# Reshaping a nanobody against a bacteriophage Gp15 family protein

The starting design is a nanobody that rests against helices and loops of its target, a bacteriophage Gp15 family protein from Oscillospiraceae, using the loops CDR2 and CDR3.

Target sequence: MIGALPKALTVNGKIYSIYSDYRVALLIFSMCNDDTLNDKAKTYGCIQLLYKHHDQIPNSDLYEAAEQAKWFLDGGDMPKSKRQPKPLINWDQDEGIIFPALNKVAGKEIREIDYMHWWTVLGLFNEIGEGLYSNVINIRYKLAHNKKLSKGEQDFYRNNKELIDIKVKLTAEEQDELDFINNLL

Starting nanobody: QVQLVESGGGLVQAGGSLRLSCAASGRISSNYAIGWFRQAPGKEREIVGAILLSVDRTYYADSVRGRVTISRDYAQNTVYLQMNSLKPEDTAVYYCAANRQYLIPIRIERGEADYWGQGTQVTVSS

This is the structural model for those sequences.
């Protein structure tokens, strides 16, 4: 299956078309970073954003639809070793440094291309070499795992703190179902 | 920080057409959707449609599907609502609104938005 890039997902034996362009995946991750939304709202929003005909998915299949969406967004069955953890990447905050790095690998401005499959962008992302972005992620990794920064890393962090520190998430204590889920039923 | 200004409202005969404009001042990131809402006298505000700017996807309410088109002009930072085959029941104040795009699946039925324009009156005579 070399070169096969899925544009549909199989949910309980039925095939559903998806929006496979990377911009949709980034939009879903932006939603996932919104702490005002509970997990049910994020799951439903993910299905609504990813599946072209989400209204045709029976309620009994929504759990599997969400699992297939997660599989797709995580890059499917691609090798997972050496991948940077998702919590270290904030696509909304990091846009200004991620796209220059991706463009360097791609040799072109990918945001000017009408369509690029999400897994293609993940492939570019995995090939990013040293640069501003890799330094940011390395420092975030060390901070998240309580590792010591070298003197050069401390200086870089101090001078780039706003770029490196991930925006503090708003705590939401909302346990109620959202009106949107009720409107489904 | 973001200001939305609607224009193009007015009086039109049933069966006619009208084009509303929503001009944005200030910076609207590609993470936003621009929606059109309307409120008739004595009724709750309802969605007309929305355009998701980063993915160039449009949504329309069933009550207007097939009669309206949302488009945008990148150069002028403007979103348009083209309305055709207008009916007296389309008489309302029309609002331009901005939402984060990922909220549209949740907020489309609730009439909620992060930023609102002042509204423009559309009156469809019989």
């Amino acid at each position: 299956m070399i070169g096969a890039l899925p544009k549909a997902l199989t949910v309980n034996g039925k095939i559903y078309s998806i929006y496979s362009d990377y911009r949709v995946a980034l939009l879903i991750f932006s939603m996932c970073n919104d702490d005002t939304l509970n997990d049910k709202a994020k799951t439903y929003g993910c299905i609504q954003l990813l599946y072209k005909h989400h209204d045709q998915i029976p309620n009994s299949d929504l759990y599997e639809a969400a699992e297939q969406a997660k599989w797709f967004l995580d890059g499917g069955d691609m090798p997972k070793s050496k991948r940077q953890p998702k919590p270290l990447i904030n696509w909304d905050q990091d846009e200004g440094i991620i796209f220059p790095a991706l463009n360097k690998v791609a040799g072109k401005e990918i945001r000017e291309i009408d369509y690029m499959h999400w897994w293609t962008v993940l492939g570019l992302f995995n090939e990013i070499g040293e640069g501003l972005y890799s330094n940011v992620i390395n420092i975030r990794y060390k901070l998240a795992h309580n590792k010591k920064l070298s003197k050069g890393e401390q200086d870089f962090y101090r001078n780039n703190k706003e770029l490196i520190d991930i925006k503090v998430k708003l705590t939401a204590e909302e346990q109620d179902e959202l009106d949107f889920i009720n409107n489904l039923l | 920080q973001v200001q939305l200004v609607e224009s193009g409202g007015g009086l039109v005969q049933a069966g006619g057409s009208l084009r509303l404009s929503c001009a944005a001042s200030g910076r609207i990131s590609s993470n936003y959707a621009i929606g059109w809402f309307r409120q008739a006298p004595g009724k709750e505000r309802e969605i007309v449609g929305a355009i998701l700017l980063s993915v160039d996807r449009t949504y329309y309410a069933d009550s207007v599907r097939g009669r309206v088109t949302i488009s945008r002009d990148y150069a002028q930072n403007t979103v348009y609502l083209q309305m055709n085959s207008l009916k007296p029941e389309d008489t309302a104040v029309y609002y331009c609104a901005a939402n984060r795009q990922y909220l549209i699946p949740i907020r489309i039925e609730r009439g909620e938005a992060d930023y609102w324009g002042q509204g423009t009156q559309v009156t469809v005579s019989s």

Numbering runs sequentially along each chain, not by an antibody scheme. In CDR2, Val55 meets target Arg23 and Val24, while Arg57 reaches target Tyr19 and Leu49. CDR3 covers target Leu27, Ser30, Met31, Asp34, Leu37, Gln48 and Leu49.

All structures and binding outcomes here are computed, not measured. Each candidate mutates the template, the best nanobody so far, and is compared with it.

## p.Tyr102Phe

Tyr102 packs against target Leu27, Ser30, Met31, Asp34 and Leu37, and hydrogen-bonds to Asp34. If we introduce phenylalanine, we see looser predicted binding. No reliable pose emerges. Only the hydroxyl is removed, so its bond to the aspartate probably helps anchor the loop.

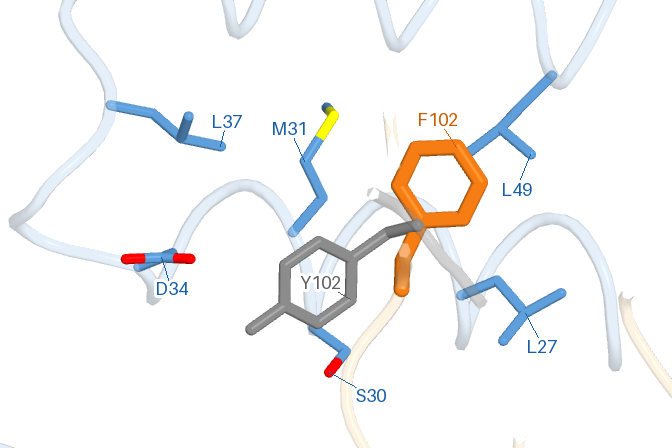
p.Tyr102Phe near target Leu27, Met31 and Asp34, with the old side chain gray, the new one orange and target residues blue. In every panel, a dashed line is a polar contact in that particular model; the text follows the consensus of the predictions, so the two can differ.

## p.Arg57Asn and p.Ile106Val

Arg57 lies against target Tyr19 and hydrogen-bonds to the Leu49 backbone, while Ile106 touches target Leu37. Calculations indicate that the pair disfavors complex formation. The pose is uncertain. Both replacements are shorter and may fall short of their partners.

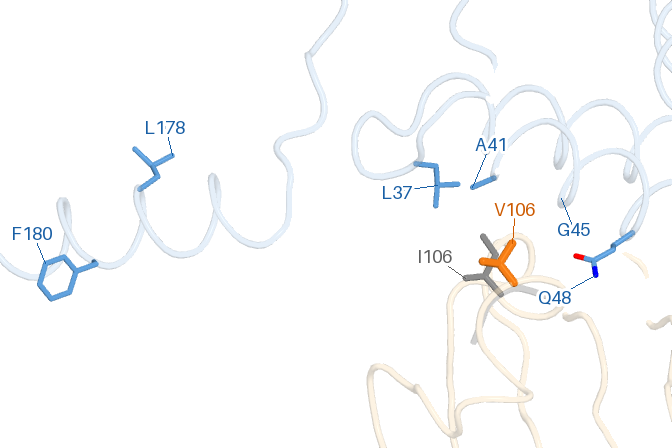
p.Ile106Val near target Leu37, Ala41 and Gln48.

## p.Tyr102Phe and p.Glu109Asp

The mutation at Tyr102, the partner of target Asp34, now accompanies one at Glu109, which has no stable contact. The predicted verdict is destabilizing for binding. Again the nanobody cannot be placed confidently, so Asp109 appears not to compensate for the missing hydroxyl.

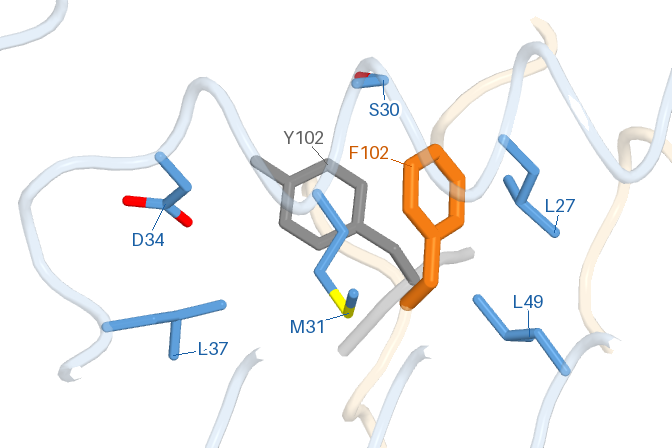
p.Tyr102Phe beside target Ser30, Asp34 and Leu37.

## p.Gln101Glu and p.Ile104Phe

Gln101 rests on target Leu27, and Ile104 makes no lasting contact. This candidate is predicted to engage the target more strongly and becomes the template. Glu101 still touches Leu27 and Phe104 finds no steady partner, so contacts neither explain the gain nor show which mutation supplies it.

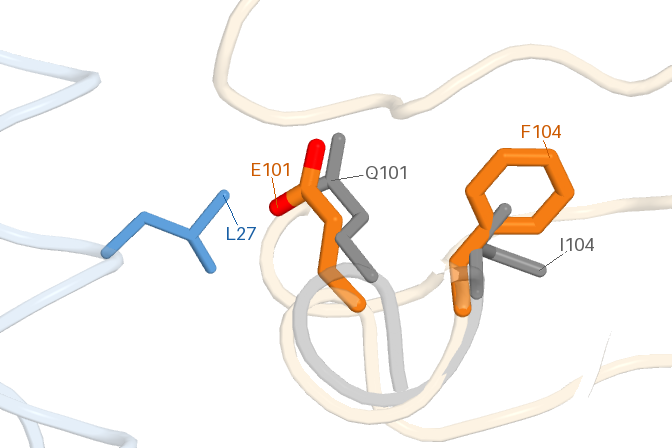
p.Gln101Glu and p.Ile104Phe with target Leu27.

## p.Arg57Tyr

Arg57 spans target Tyr19 and the Leu49 backbone. With tyrosine here, we see much looser predicted binding. The ring packs against target Tyr19 and Leu49 and bonds to the Gln48 backbone. Binder Pro105 gains target Gly45, but Tyr102 loses target Leu37, and binder Asp62 approaches target Asp55. That pairing of negative charges may contribute to the penalty.

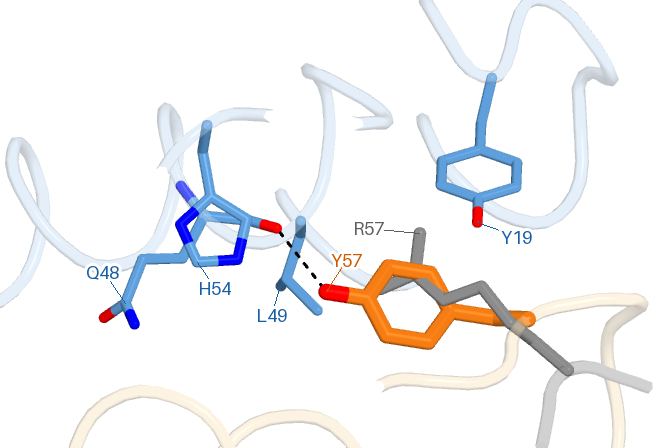
p.Arg57Tyr among target Tyr19, Gln48 and Leu49.

## p.Val55Tyr and p.Leu103Ile

Val55 touches target Arg23 and Val24, and Leu103 touches target Leu37. Calculations indicate that these mutations strongly disfavor the complex. No dependable pose results. The large ring may crowd the helix, or isoleucine's branch near the backbone may fit poorly.

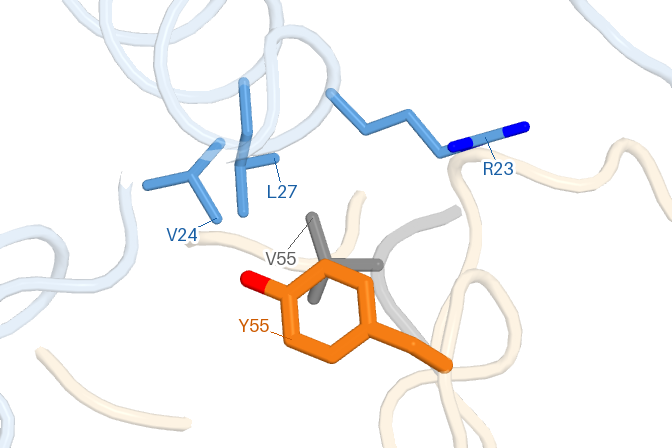
p.Val55Tyr beside target Arg23, Val24 and Leu27.

## p.Pro105Tyr

Pro105 sits against target Gln48 and Leu49. The computed verdict on tyrosine is stabilizing for binding, and it enters the template. Tyr105 keeps both partners. A broad ring may cover them better than proline does, although the contacts alone do not establish this.

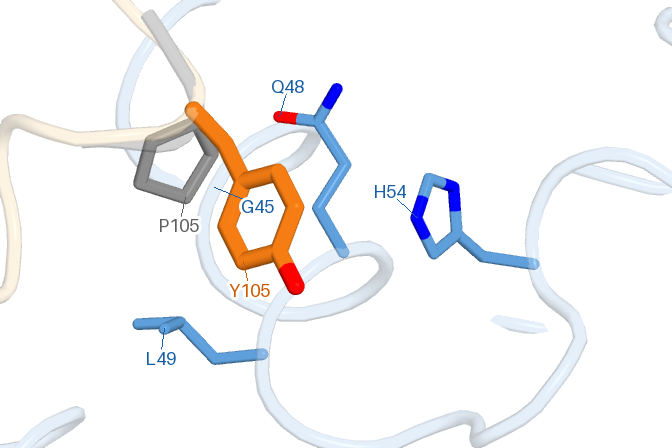
p.Pro105Tyr near target Gln48, Leu49 and His54.

## p.Ser54Leu

Binder Ser54 only grazes target Arg23. The leucine candidate is predicted to engage the target far less strongly than the template. Leu54 packs against target Arg23 and Leu27, so the loss comes despite added contact and has no evident explanation.

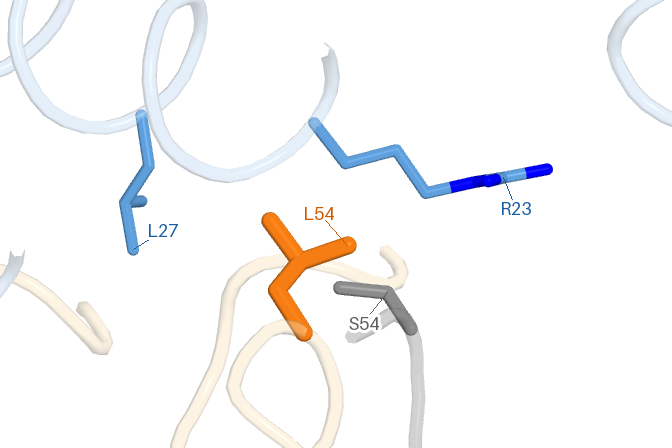
p.Ser54Leu with target Arg23 and Leu27.

## p.Ser54Leu and p.Ile108Met

The mutation at Ser54, beside target Arg23, now joins one at Ile108, which lacks a steady partner. If we introduce both, we see tighter predicted binding, and both are carried forward.

The pose shifts, and Leu54 covers target Arg23, Val24 and Leu27. Val55 moves from target Arg23 and Val24 to Tyr19, where Arg57 stops packing. Arg57 bonds to the target Lys52 backbone, and Tyr105 to target His54. Met108 has no stable contact, yet leucine alone fared badly, so methionine may act indirectly through loop shape.

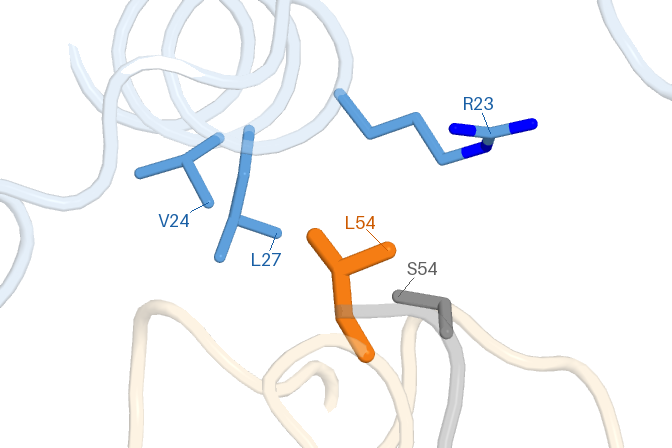
p.Ser54Leu against target Arg23, Val24 and Leu27.

## p.Tyr105Phe and p.Arg107Lys

Tyr105 packs against target Gln48, Leu49 and His54, bonding to the histidine, while Arg107 hydrogen-bonds to target Thr36. Calculations indicate that the pair is roughly neutral toward complex formation, and the template stays. Both bonds disappear, but Phe105 retains its packing as the pose shifts and Arg57 returns to target Leu49. The ring seems to matter more than either bond.

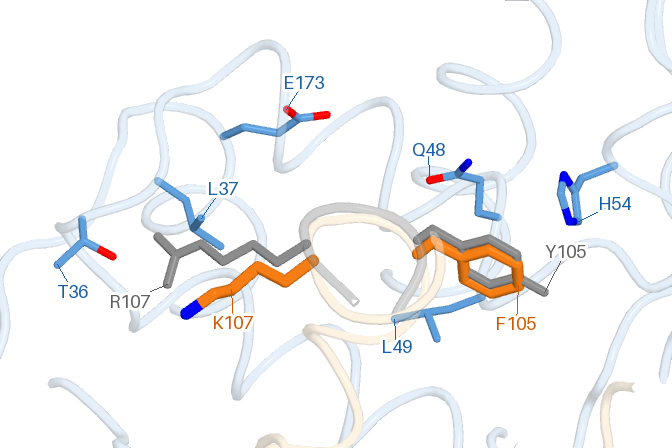
p.Tyr105Phe and p.Arg107Lys near target Thr36, Gln48, Leu49 and His54.

## p.Ile28Phe and p.Tyr102Pro

Ile28 in CDR1 has no regular partner, whereas Tyr102 spans the patch from target Leu27 to Leu37. The predicted verdict is strongly destabilizing. No trustworthy pose is found. Proline removes both ring and hydroxyl and constrains the backbone, making it the likelier cause.

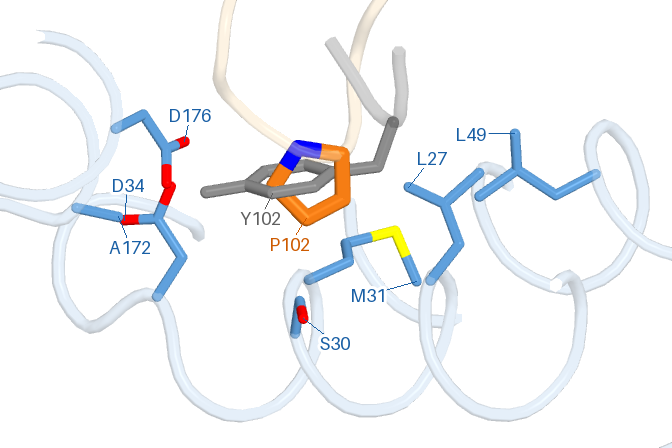
p.Tyr102Pro laid onto the template's pose, near target Leu27, Met31 and Asp34.

## p.Leu103Val and p.Tyr105Phe

Leu103 rests on target Leu37, and Tyr105 on target Gln48, Leu49 and His54. This candidate is predicted to engage the target much less strongly. In a shifted pose, Val103 scarcely reaches Leu37, Phe105 loses Leu49, and Ile106 leaves target Met31. Since Phe105 was tolerated alongside Lys107, the shorter valine is the main suspect.

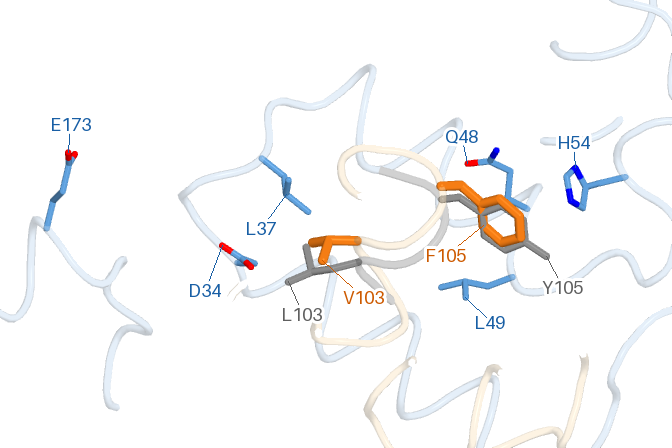
p.Leu103Val and p.Tyr105Phe near target Leu37, Gln48 and His54.

## p.Glu101Gln and p.Tyr105Leu

Glu101 touches target Leu27, while Tyr105 lies across target Gln48, Leu49 and His54. With both replaced, we see much looser predicted binding. The placement is unreliable. Losing the charge, the aromatic ring or both could be responsible.

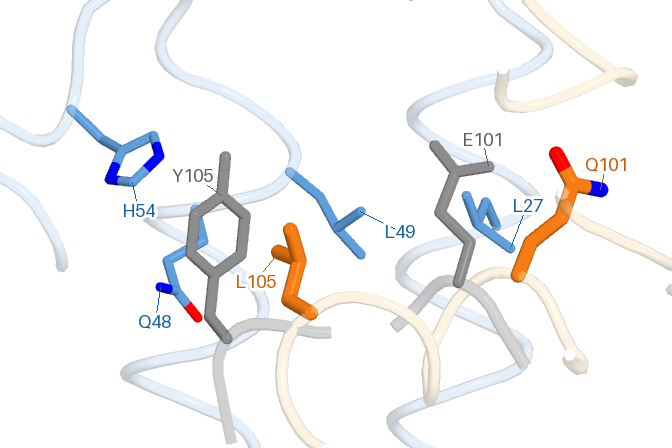
p.Glu101Gln and p.Tyr105Leu with target Leu27, Gln48, Leu49 and His54.

## p.Tyr102Leu and p.Tyr115Asn

Tyr102 packs around target Met31 and bonds to Asp34, whereas Tyr115 makes no consistent contact. Calculations indicate that the pair strongly disfavors the complex. No confident arrangement appears. Leucine cannot supply the bond to Asp34, a plausible cause, though Asn115 may also contribute.

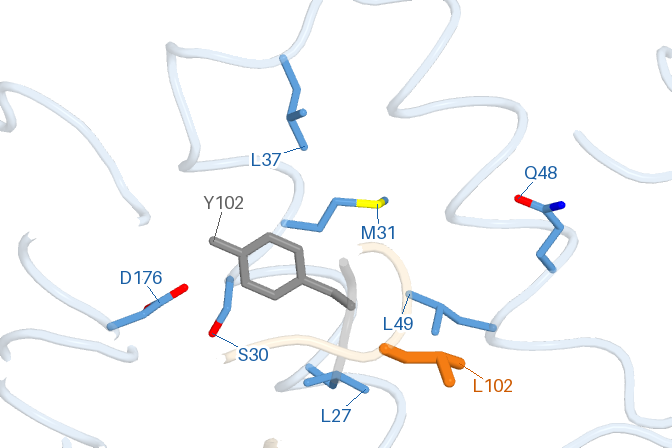
p.Tyr102Leu superimposed on the template's pose, near target Leu27, Met31 and Leu37.

## p.Leu54Ser

Binder Leu54 covers target Arg23, Val24 and Leu27. The computed verdict on restoring serine is about neutral, and the template keeps leucine. Ser54 merely brushes Arg23, but the pose shifts and Val55 reclaims Arg23 and Val24, perhaps compensating. Tyr105 loses its bond to target His54. Leucine thus appears dispensable, pointing to Met108 as the source of their joint gain.

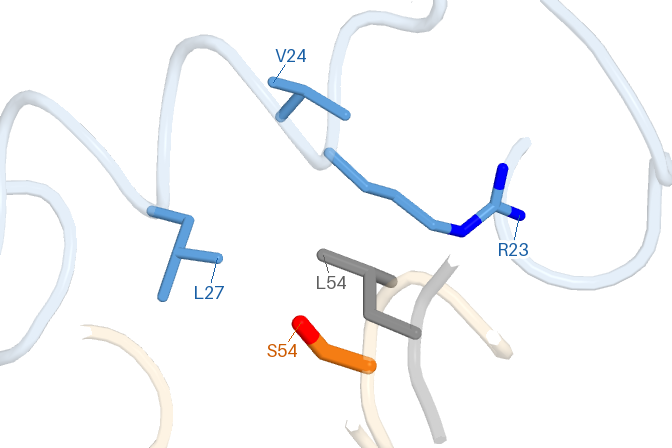
p.Leu54Ser beside target Arg23, Val24 and Leu27.

## p.Asn99Val

Asn99 in CDR3 has no stable target contact. The valine candidate is predicted to engage the target about as strongly as the template and is not adopted. Val99 also finds no partner, which may explain the tolerance, although the pose shifts and Ile106 loses target Met31.

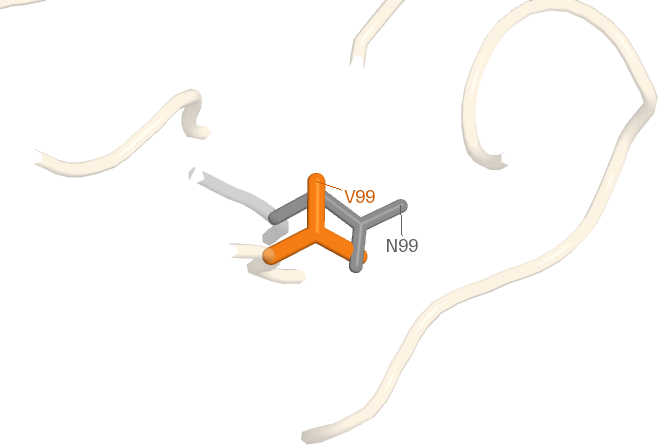
p.Asn99Val, with no target residue close enough to draw.

## p.Leu103Tyr and p.Tyr105Pro

Leu103 meets target Leu37, and Tyr105 meets target Gln48, Leu49 and His54. If we introduce this pair, we see much looser predicted binding. The pose shifts, with Tyr103 keeping Leu37 and bonding to target Asp34, while Pro105 loses His54. Reversing the earlier gain at position 105 probably costs something, but Tyr103 may share the blame.

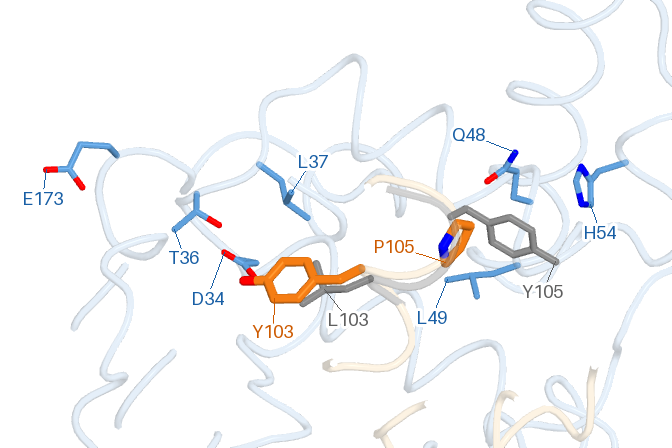
p.Leu103Tyr and p.Tyr105Pro near target Asp34, Leu37, Gln48 and Leu49.

## p.Arg27Val and p.Glu101Ile

Binder Arg27 in CDR1 has no steady partner, and Glu101 rests on target Leu27. Calculations indicate that these mutations strongly disfavor complex formation. The pose cannot be trusted. Isoleucine might seem suited to a leucine neighbor, but its branching or lack of charge may disturb the loop, and an effect of Val27 cannot be excluded.

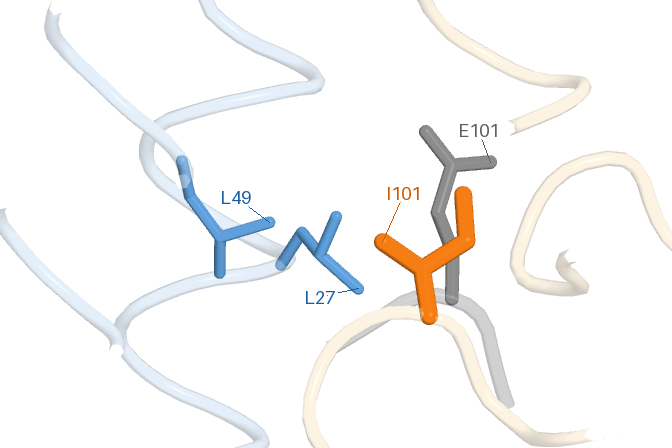
p.Glu101Ile near target Leu27 and Leu49.

## What the target wants from a binder

The best design carries p.Ser54Leu, p.Gln101Glu, p.Ile104Phe, p.Pro105Tyr and p.Ile108Met. Its predicted binding is far better than that of the starting design, and its interface is modelled with confidence.

Final nanobody: QVQLVESGGGLVQAGGSLRLSCAASGRISSNYAIGWFRQAPGKEREIVGAILLLVDRTYYADSVRGRVTISRDYAQNTVYLQMNSLKPEDTAVYYCAANREYLFYIRMERGEADYWGQGTQVTVSS

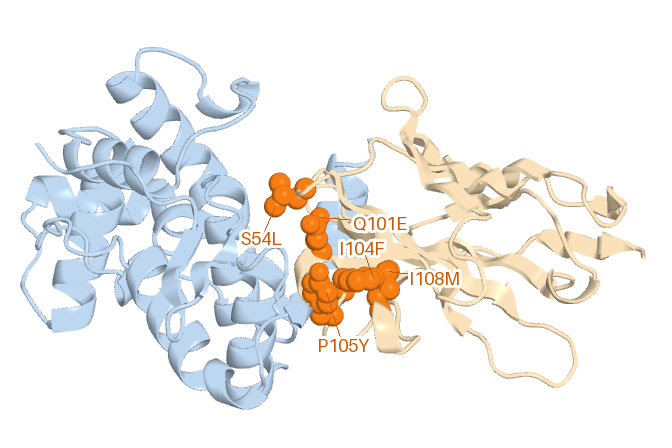
The final complex, with the target pale blue, the binder pale orange and the mutated side chains as orange spheres.

The predictions favor an interface built on CDR3. Position 102 calls for tyrosine, with its ring against target Leu27, Met31 and Leu37 and its hydroxyl available to Asp34. Position 105 prefers an aromatic ring over target Gln48, Leu49 and His54, where a hydrogen bond seems optional. Leu103 and Ile106 provide nonpolar cover for target Leu37, and Arg100 bonds to target Ser30. Glu101 with Phe104 is favored, as is Met108, for reasons the contacts leave open.

In CDR2, the predictions favor long, positively charged Arg57, bonding to target Tyr19 and the Lys52 backbone, beside compact Val55. Position 54 accepts leucine or serine when Met108 is present.

The changes to avoid, on these predictions, are replacing Tyr102, putting tyrosine at 57 and adding Leu54 without Met108. Candidates that alter Leu103 or Glu101, or remove the ring at 105, also fare poorly, though each carries a second mutation.